# Substitutions in a minibinder against an Enterococcus antitoxin

The target is a ribbon-helix-helix domain protein from Enterococcus, the antitoxin component of a toxin-antitoxin system.

Target sequence: MNVKQLLVIAEQRKNITNQKLTYAENFLAAGYSAAELLADETFLELERRETQLIAERNAIFYEEVSHN

Starting binder sequence: SNFDISGVKKASPKEAEKIIARKSKRFDKIPDPTPQEVLFLASMMVLVAPPEILREIRPEIDSLLDMVEELLKDETDEESIAMKEKAEALRKV

Structure prediction before any mutation:
């Protein structure tokens, strides 16, 4: 069960980071600045979702370690 | 699928340092980073750094790219090949 959850989260992390990089590259290639990227709502939402996935992974991982 | 940053507007040196420090701090909090997460940091460093900053941080960028390649060394899928190609392109910027 917990291993399956970690694998699902790992796939989601991969996908969200790829989306974040693609978005950042397209944003900057369109002529916007890095400062504007860091304030962009879409970019910030992608980073929030990535952070949430990492937090979910940590909660499962440390729960598994404590049961051993 | 090749990364092209030739038209990207660079940050000022001070702005680049702030952005890179902020992204590095975020990255440092990630246990067992994915190759995508490592590549993201290296990509952002190359994307935002003006020439003088890029020269200064090149060892750190190359270290991150080495990590991407090590994590993917046995992977032969299309995405992994593309990421290795992107890492090589970033070394040459």
């Amino acid at each position: 069960m917990n291993v399956k959850q970690l694998l699902v989260i790992a796939e989601q992390r991969k996908n969200i980071t790829n989306q974040k990089l693609t978005y950042a590259e397209n944003f900057l290639a369109a002529g916007y600045s890095a400062a504007e990227l860091l304030a962009d709502e879409t970019f910030l939402e992608l980073e929030r979702r990535e952070t949430q996935l990492i937090a979910e992974r940590n909660a499962i991982f440390y729960e598994e370690v404590s049961h051993n | 699928s090749n990364f092209d940053i030739s038209g990207v507007k660079k940050a000022s040196p001070k702005e680049a340092e702030k952005i890179i420090a902020r992204k590095s701090k975020r990255f440092d909090k990630i246990p067992d980073p994915t190759p995508q997460e490592v590549l993201f940091l290296a990509s952002m460093m190359v994307l935002v750094a003006p020439p003088e900053i890029l020269r200064e941080i090149r060892p750190e960028i190359d270290s991150l790219l080495d990590m991407v390649e090590e994590l993917l060394k046995d992977e032969t899928d299309e995405e992994s090949i593309a990421m290795k190609e992107k890492a090589e392109a970033l070394r040459k910027v």

All structures and binding changes described here are computational predictions, not laboratory measurements.

## Round 1: K9->F, P33->D, L47->M and K86->R

Together, these substitutions likely disfavor complex formation strongly. In the starting binder, loop residues K9 and P33 graze the target's G31 and R13, respectively. L47 in helix 2 rests against target L28, and K86 in helix 4 forms a salt bridge with target E25. The variant cannot be placed reliably on the target, and no single change can be blamed from this round.

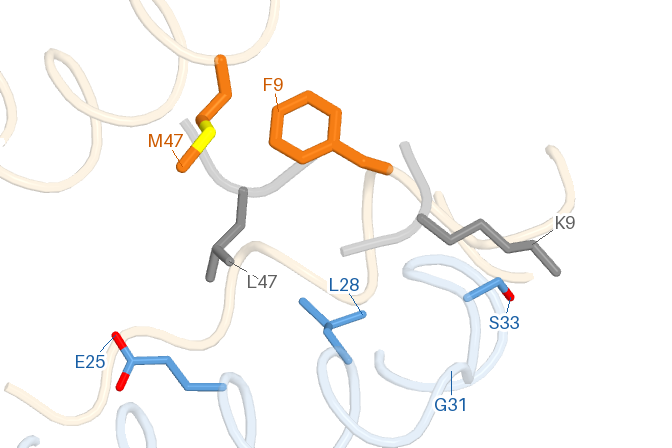
L47->M and K9->F laid onto the earlier pose near target E25, L28, G31 and S33, with old side chains gray, new ones orange and target residues blue. The close-ups each come from a single predicted structure, whose polar contacts are dashed; the description keeps to bonds found in a majority of the models.

## Round 2: T34->E

Were the binder to take on T34->E, the predicted result would be a large loss of binding. Like threonine, glutamate at this loop position only brushes target R13, forming no salt bridge despite its complementary charge. Binder K86 gains contact with target L21, while binder E37 and M44 lose their packing against target T17 and L37. The charge may unsettle the adjoining helix 2, though the contacts hardly explain so large a loss.

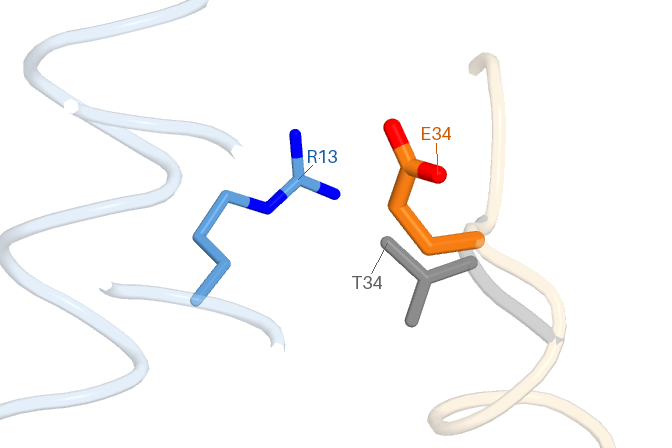
T34->E beside target R13.

## Round 3: Q36->S

Predicted binding strength for the Q36->S variant is higher than for the running best. Serine, in helix 2, preserves glutamine's contacts with target K14 and T17 and adds a hydrogen bond to target N18. Binder T34, F40 and E79 also settle against target R13, T17 and K14, respectively. The shorter side chain plausibly allows a closer approach here, and it is carried forward.

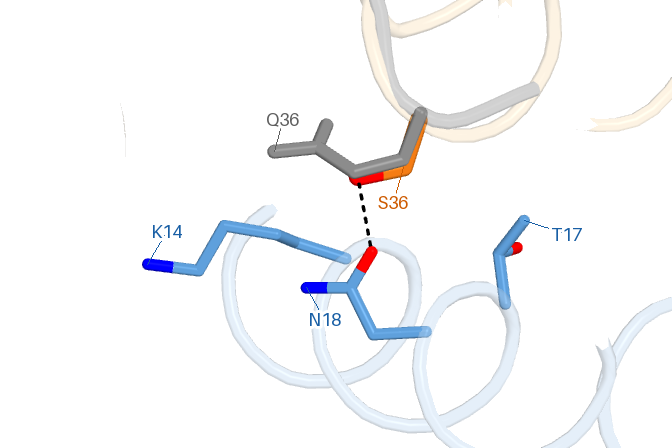
Q36->S with target K14, T17 and N18.

## Round 4: F40->W

With F40->W, computed affinity for the target worsens sharply. Binder F40 projects from helix 2 among target T17, K20, L21 and F43, where methyl groups, the lysine's hydrocarbon stem and an aromatic ring offer a nonpolar seat. Tryptophan yields no dependable complex, suggesting that the site is particular to the size and character of a phenyl ring.

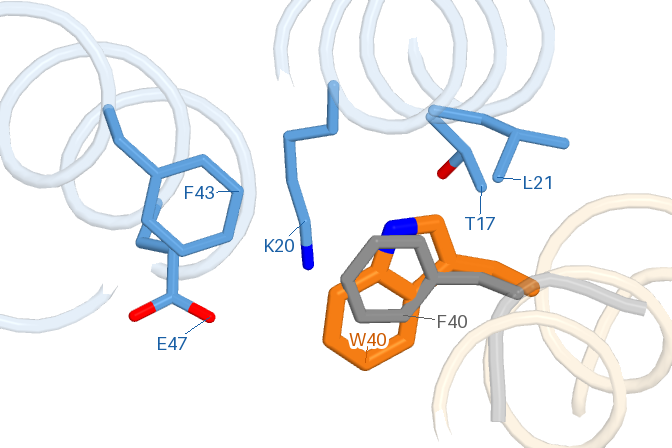
F40->W amid target T17, K20, L21, F43 and E47.

## Round 5: I30->R and D32->A

Applied to this binder, I30->R and D32->A are predicted to be highly detrimental to binding. In the loop after helix 1, I30 lies against target I54, while D32 makes a salt bridge with target R57 and a backbone hydrogen bond with target R13. The variant has no credible docked arrangement. Either charging a nonpolar contact or deleting the acidic partner of R57 could be responsible.

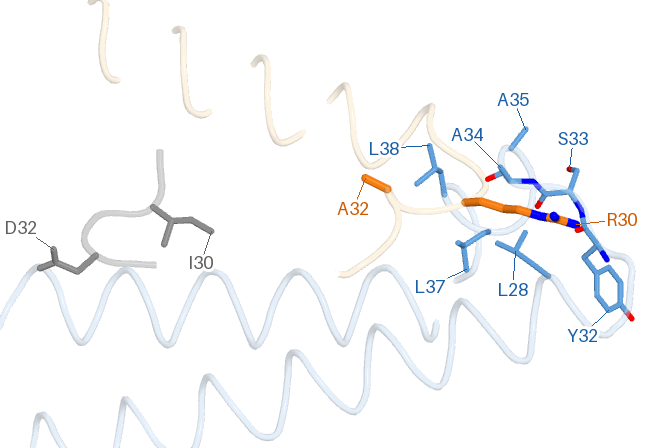
I30->R and D32->A laid onto the earlier pose, with target L28, Y32, S33, A34, A35, L37 and L38.

## Round 6: P33->D

P33->D alone is expected to disfavor complex formation severely. The binder's proline scarcely reaches target R13, yet replacing it leaves the binding mode unresolved. Proline restricts backbone rotation, so it may hold the loop in shape for its neighbors. This substitution could by itself account for round 1, leaving the other changes there unjudged.

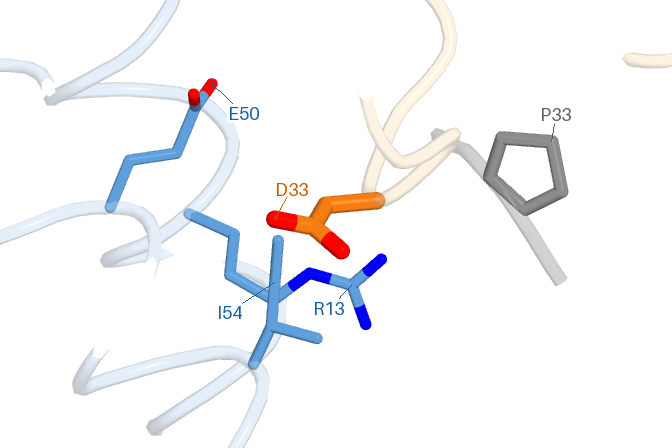
P33->D laid onto the earlier pose near target R13, E50 and I54.

## Round 7: A11->S and M67->Q

With A11->S and M67->Q, the modelled result is an improvement in binding, and both are retained. Neither original residue touches the target consistently. The new loop serine skims target A34, the glutamine in helix 3 stays out of contact, and binder V48 loses its packing against target A34. These contacts do not explain the gain or show which substitution supplies it.

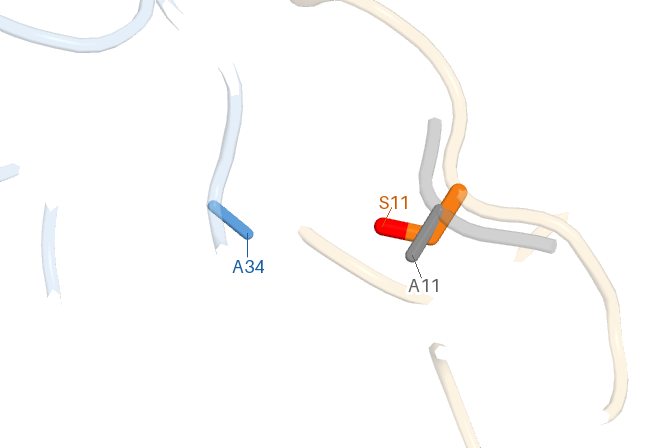
A11->S beside target A34.

## Round 8: D32->V and F40->H

Binding for the D32->V, F40->H variant is predicted to be far weaker than for the running best. No trustworthy complex emerges. Valine cannot reproduce the aspartate's salt bridge to target R57, and histidine offers a smaller, more polar ring to the site around target L21 and F43. Either could be costly.

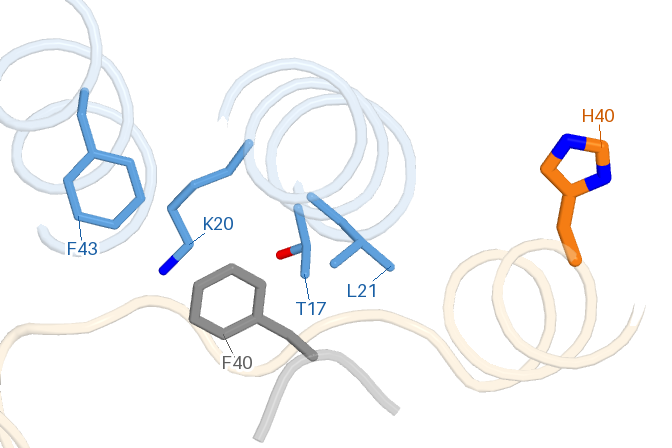
F40->H laid onto the earlier pose among target T17, K20, L21 and F43.

## Round 9: K9->G, I19->V, P31->K and L47->Y

For this combination, expected affinity falls steeply, and the binder's placement becomes uncertain. In the running best, K9 meets target S33, I19 in helix 1 meets target A34 and L38, P31 meets target R57, and L47 meets target L28. Glycine and valine remove contact surface, lysine puts positive charge near an arginine, and tyrosine adds bulk. Their effects cannot be separated.

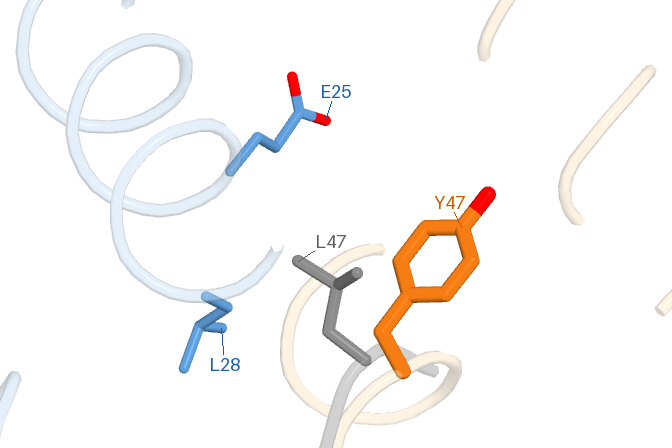
L47->Y laid onto the earlier pose near target E25 and L28.

## Round 10: K9->Q and K86->E

Applied together, K9->Q and K86->E are predicted to harm binding greatly, leaving no well-defined complex. Binder K9 normally leans on target S33, while K86 lies along target L21 and pairs with target E25. Reversing the charge at 86 would turn attraction into repulsion, a plausible cause, although K9->Q may contribute.

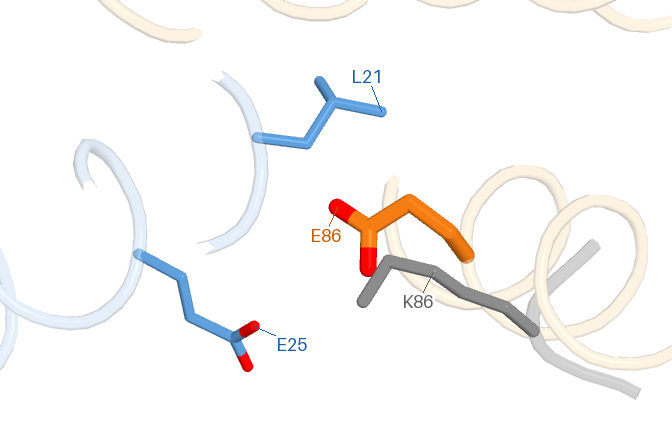
K86->E with target L21 and E25.

## Round 11: R26->H

R26->H likely disfavors complex formation by a wide margin in the model. Reaching from helix 1, binder R26 lies along target E47, forms salt bridges with E47 and E50, and hydrogen-bonds to the E47 backbone and target T51, despite the like charge of target K20 nearby. Histidine makes only glancing contact with E50 and T51. Shorter and mostly uncharged, it apparently cannot sustain this network.

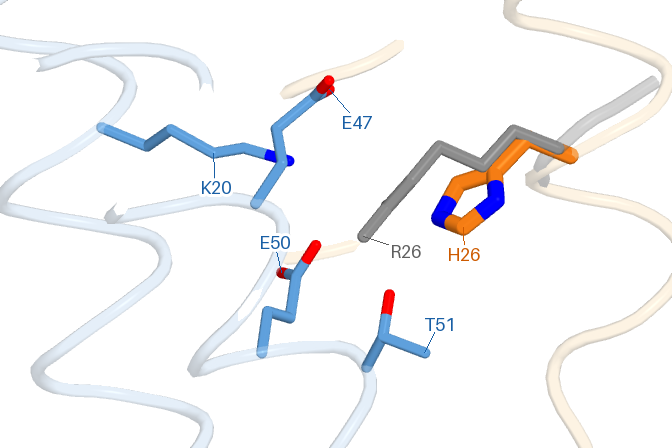
R26->H with target K20, E47, E50 and T51.

## Round 12: T34->Y and F40->D

Were the binder to adopt T34->Y and F40->D, a major loss of binding would be expected. No convincing pose is found. Tyrosine adds bulk where threonine sits against target R13, and aspartate puts charge into the nonpolar seat of binder F40. Burying a carboxylate is generally costly, but neither substitution is isolated here.

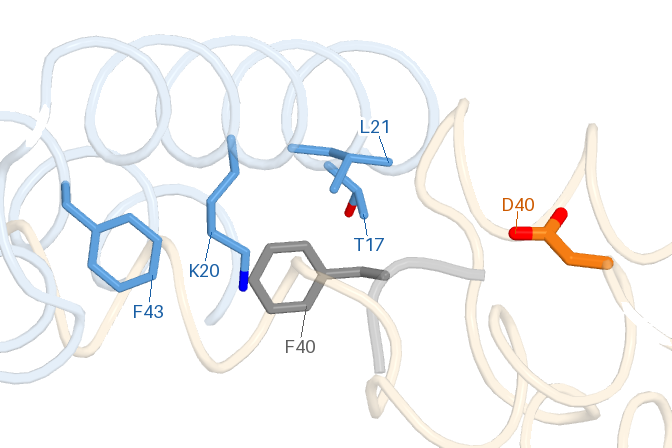
F40->D laid onto the earlier pose among target T17, K20, L21 and F43.

## Round 13: S36->Q

Predicted binding strength for the S36->Q variant is lower than for the running best. Glutamine still touches target K14 and T17 but forfeits the hydrogen bond to target N18. Binder F40 and E79 lose their packing against T17 and K14. New contacts, from binder V48 to target A34 and a backbone hydrogen bond between binder P31 and target R13, apparently do not compensate. Serine stays.

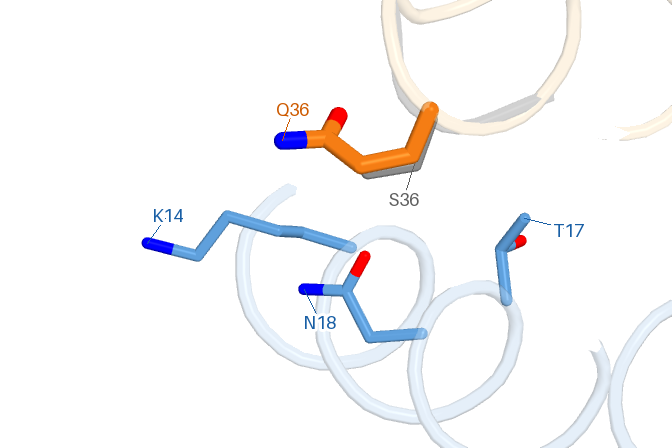
S36->Q with target K14, T17 and N18.

## Round 14: A87->V

With A87->V, computed affinity is essentially maintained. Neither side chain at this helix 4 position engages the target steadily, so the added methyl groups presumably have little to act on. The running best keeps alanine.

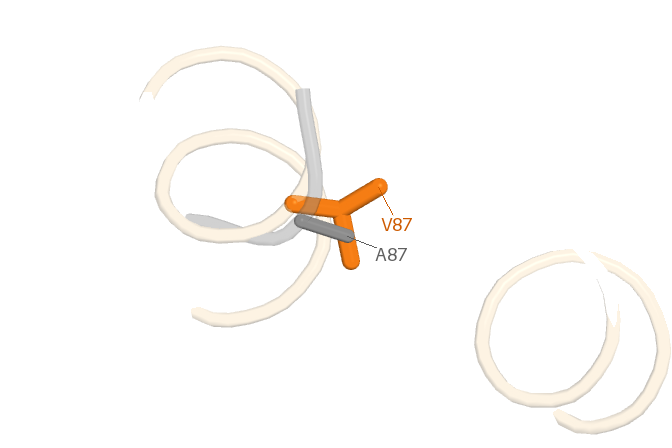
A87->V, with no target residue close enough to be drawn.

## Round 15: K9->Q and T34->V

Applied to this binder, K9->Q and T34->V are predicted to be detrimental to binding. Glutamine gives up lysine's contact with target S33 and merely grazes target G31, while valine maintains the contact with target R13. Binder V48 regains target A34, but binder S36 and E79 both lose hydrogen bonds to target N18, which may explain the decline. The pose survives with K9->Q present, strengthening the suspicion that K86->E hurt in round 10.

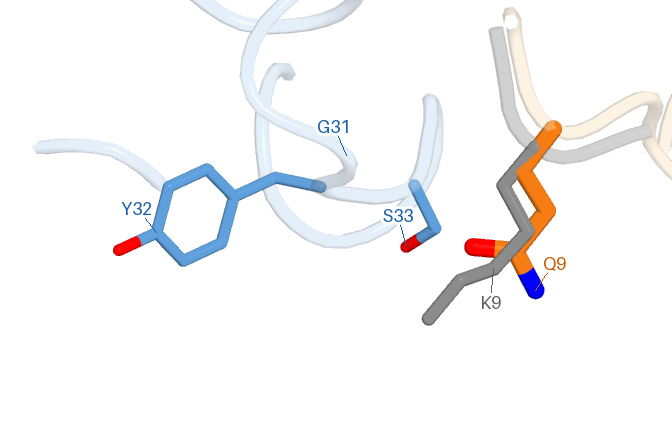
K9->Q near target G31, Y32 and S33.

## Round 16: V8->I, K23->D, T34->V and S36->Q

These substitutions together are predicted to favor complex formation, and all are kept. Binder I8 preserves valine's contact with target L28 using a larger nonpolar side chain. In helix 1, D23 replaces a salt bridge to target E47 with a like-charge approach, but neighboring binder R22 now pairs with E47. Position 34 shifts from target R13 to K14, and Q36 keeps target K14 and T17 without bonding to N18.

Binder P31 gains a backbone hydrogen bond with target R13 and V48 meets target A34, while M44 and E79 lose packing against target L37 and K14. No substitution can claim the gain alone. S36->Q was unfavorable by itself and T34->V belonged to an unfavorable pair, so their effects may depend on context or be outweighed here.

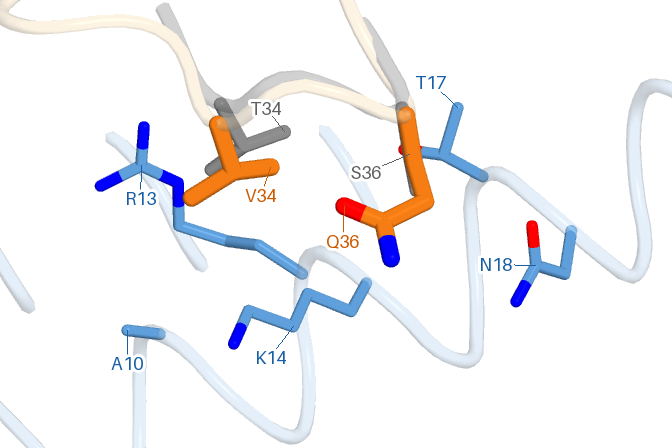
S36->Q and T34->V with target A10, R13, K14, T17 and N18.

## The overall best design

Final binder sequence: SNFDISGIKKSSPKEAEKIIARDSKRFDKIPDPVPQEVLFLASMMVLVAPPEILREIRPEIDSLLDQVEELLKDETDEESIAMKEKAEALRKV

This design carries V8->I, A11->S, K23->D, T34->V and M67->Q, with position 36 back at its original glutamine. It has a confidently modelled interface and is predicted to bind far better than the starting design.

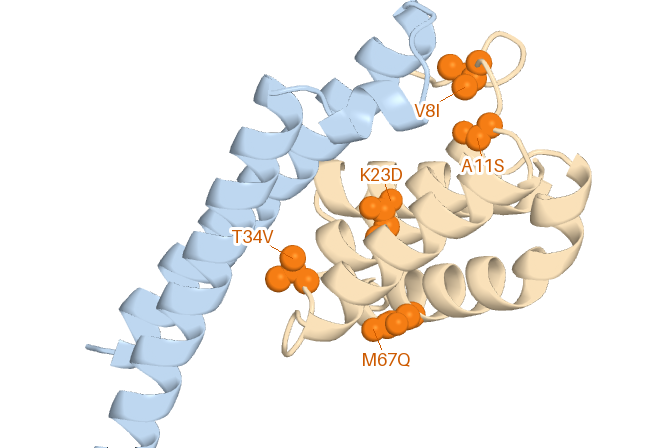
The final complex, with the target pale blue, the binder pale orange and side chains that differ from the start as orange spheres.

## What this target wants from a binder

The predictions favor phenylalanine at binder position 40, seated among target T17, K20, L21 and F43, and arginine at 26, spanning target E47, E50 and T51. They also favor proline at 33, probably for loop shape. Single substitutions support each of these preferences.

Other features persist in the best model without individual tests. Aliphatic binder residues cover nonpolar patches: I8 and L47 at target L28, I19 at A34 and L38, V48 at A34, and I30 at I54. Complementary charges join binder D32 to target R57, E37 to R13, K86 to E25 and R22 to E47. Facing target K14, T17 and N18, position 36 takes a neutral polar residue: serine is preferred in direct comparisons, though glutamine serves in the best combination.

The predictions argue against tryptophan at binder position 40, histidine at 26 and acidic residues at 33 or 34. On evidence from combined substitutions only, they also discourage polar residues at 40, removing the charge at 32 and reversing it at 86.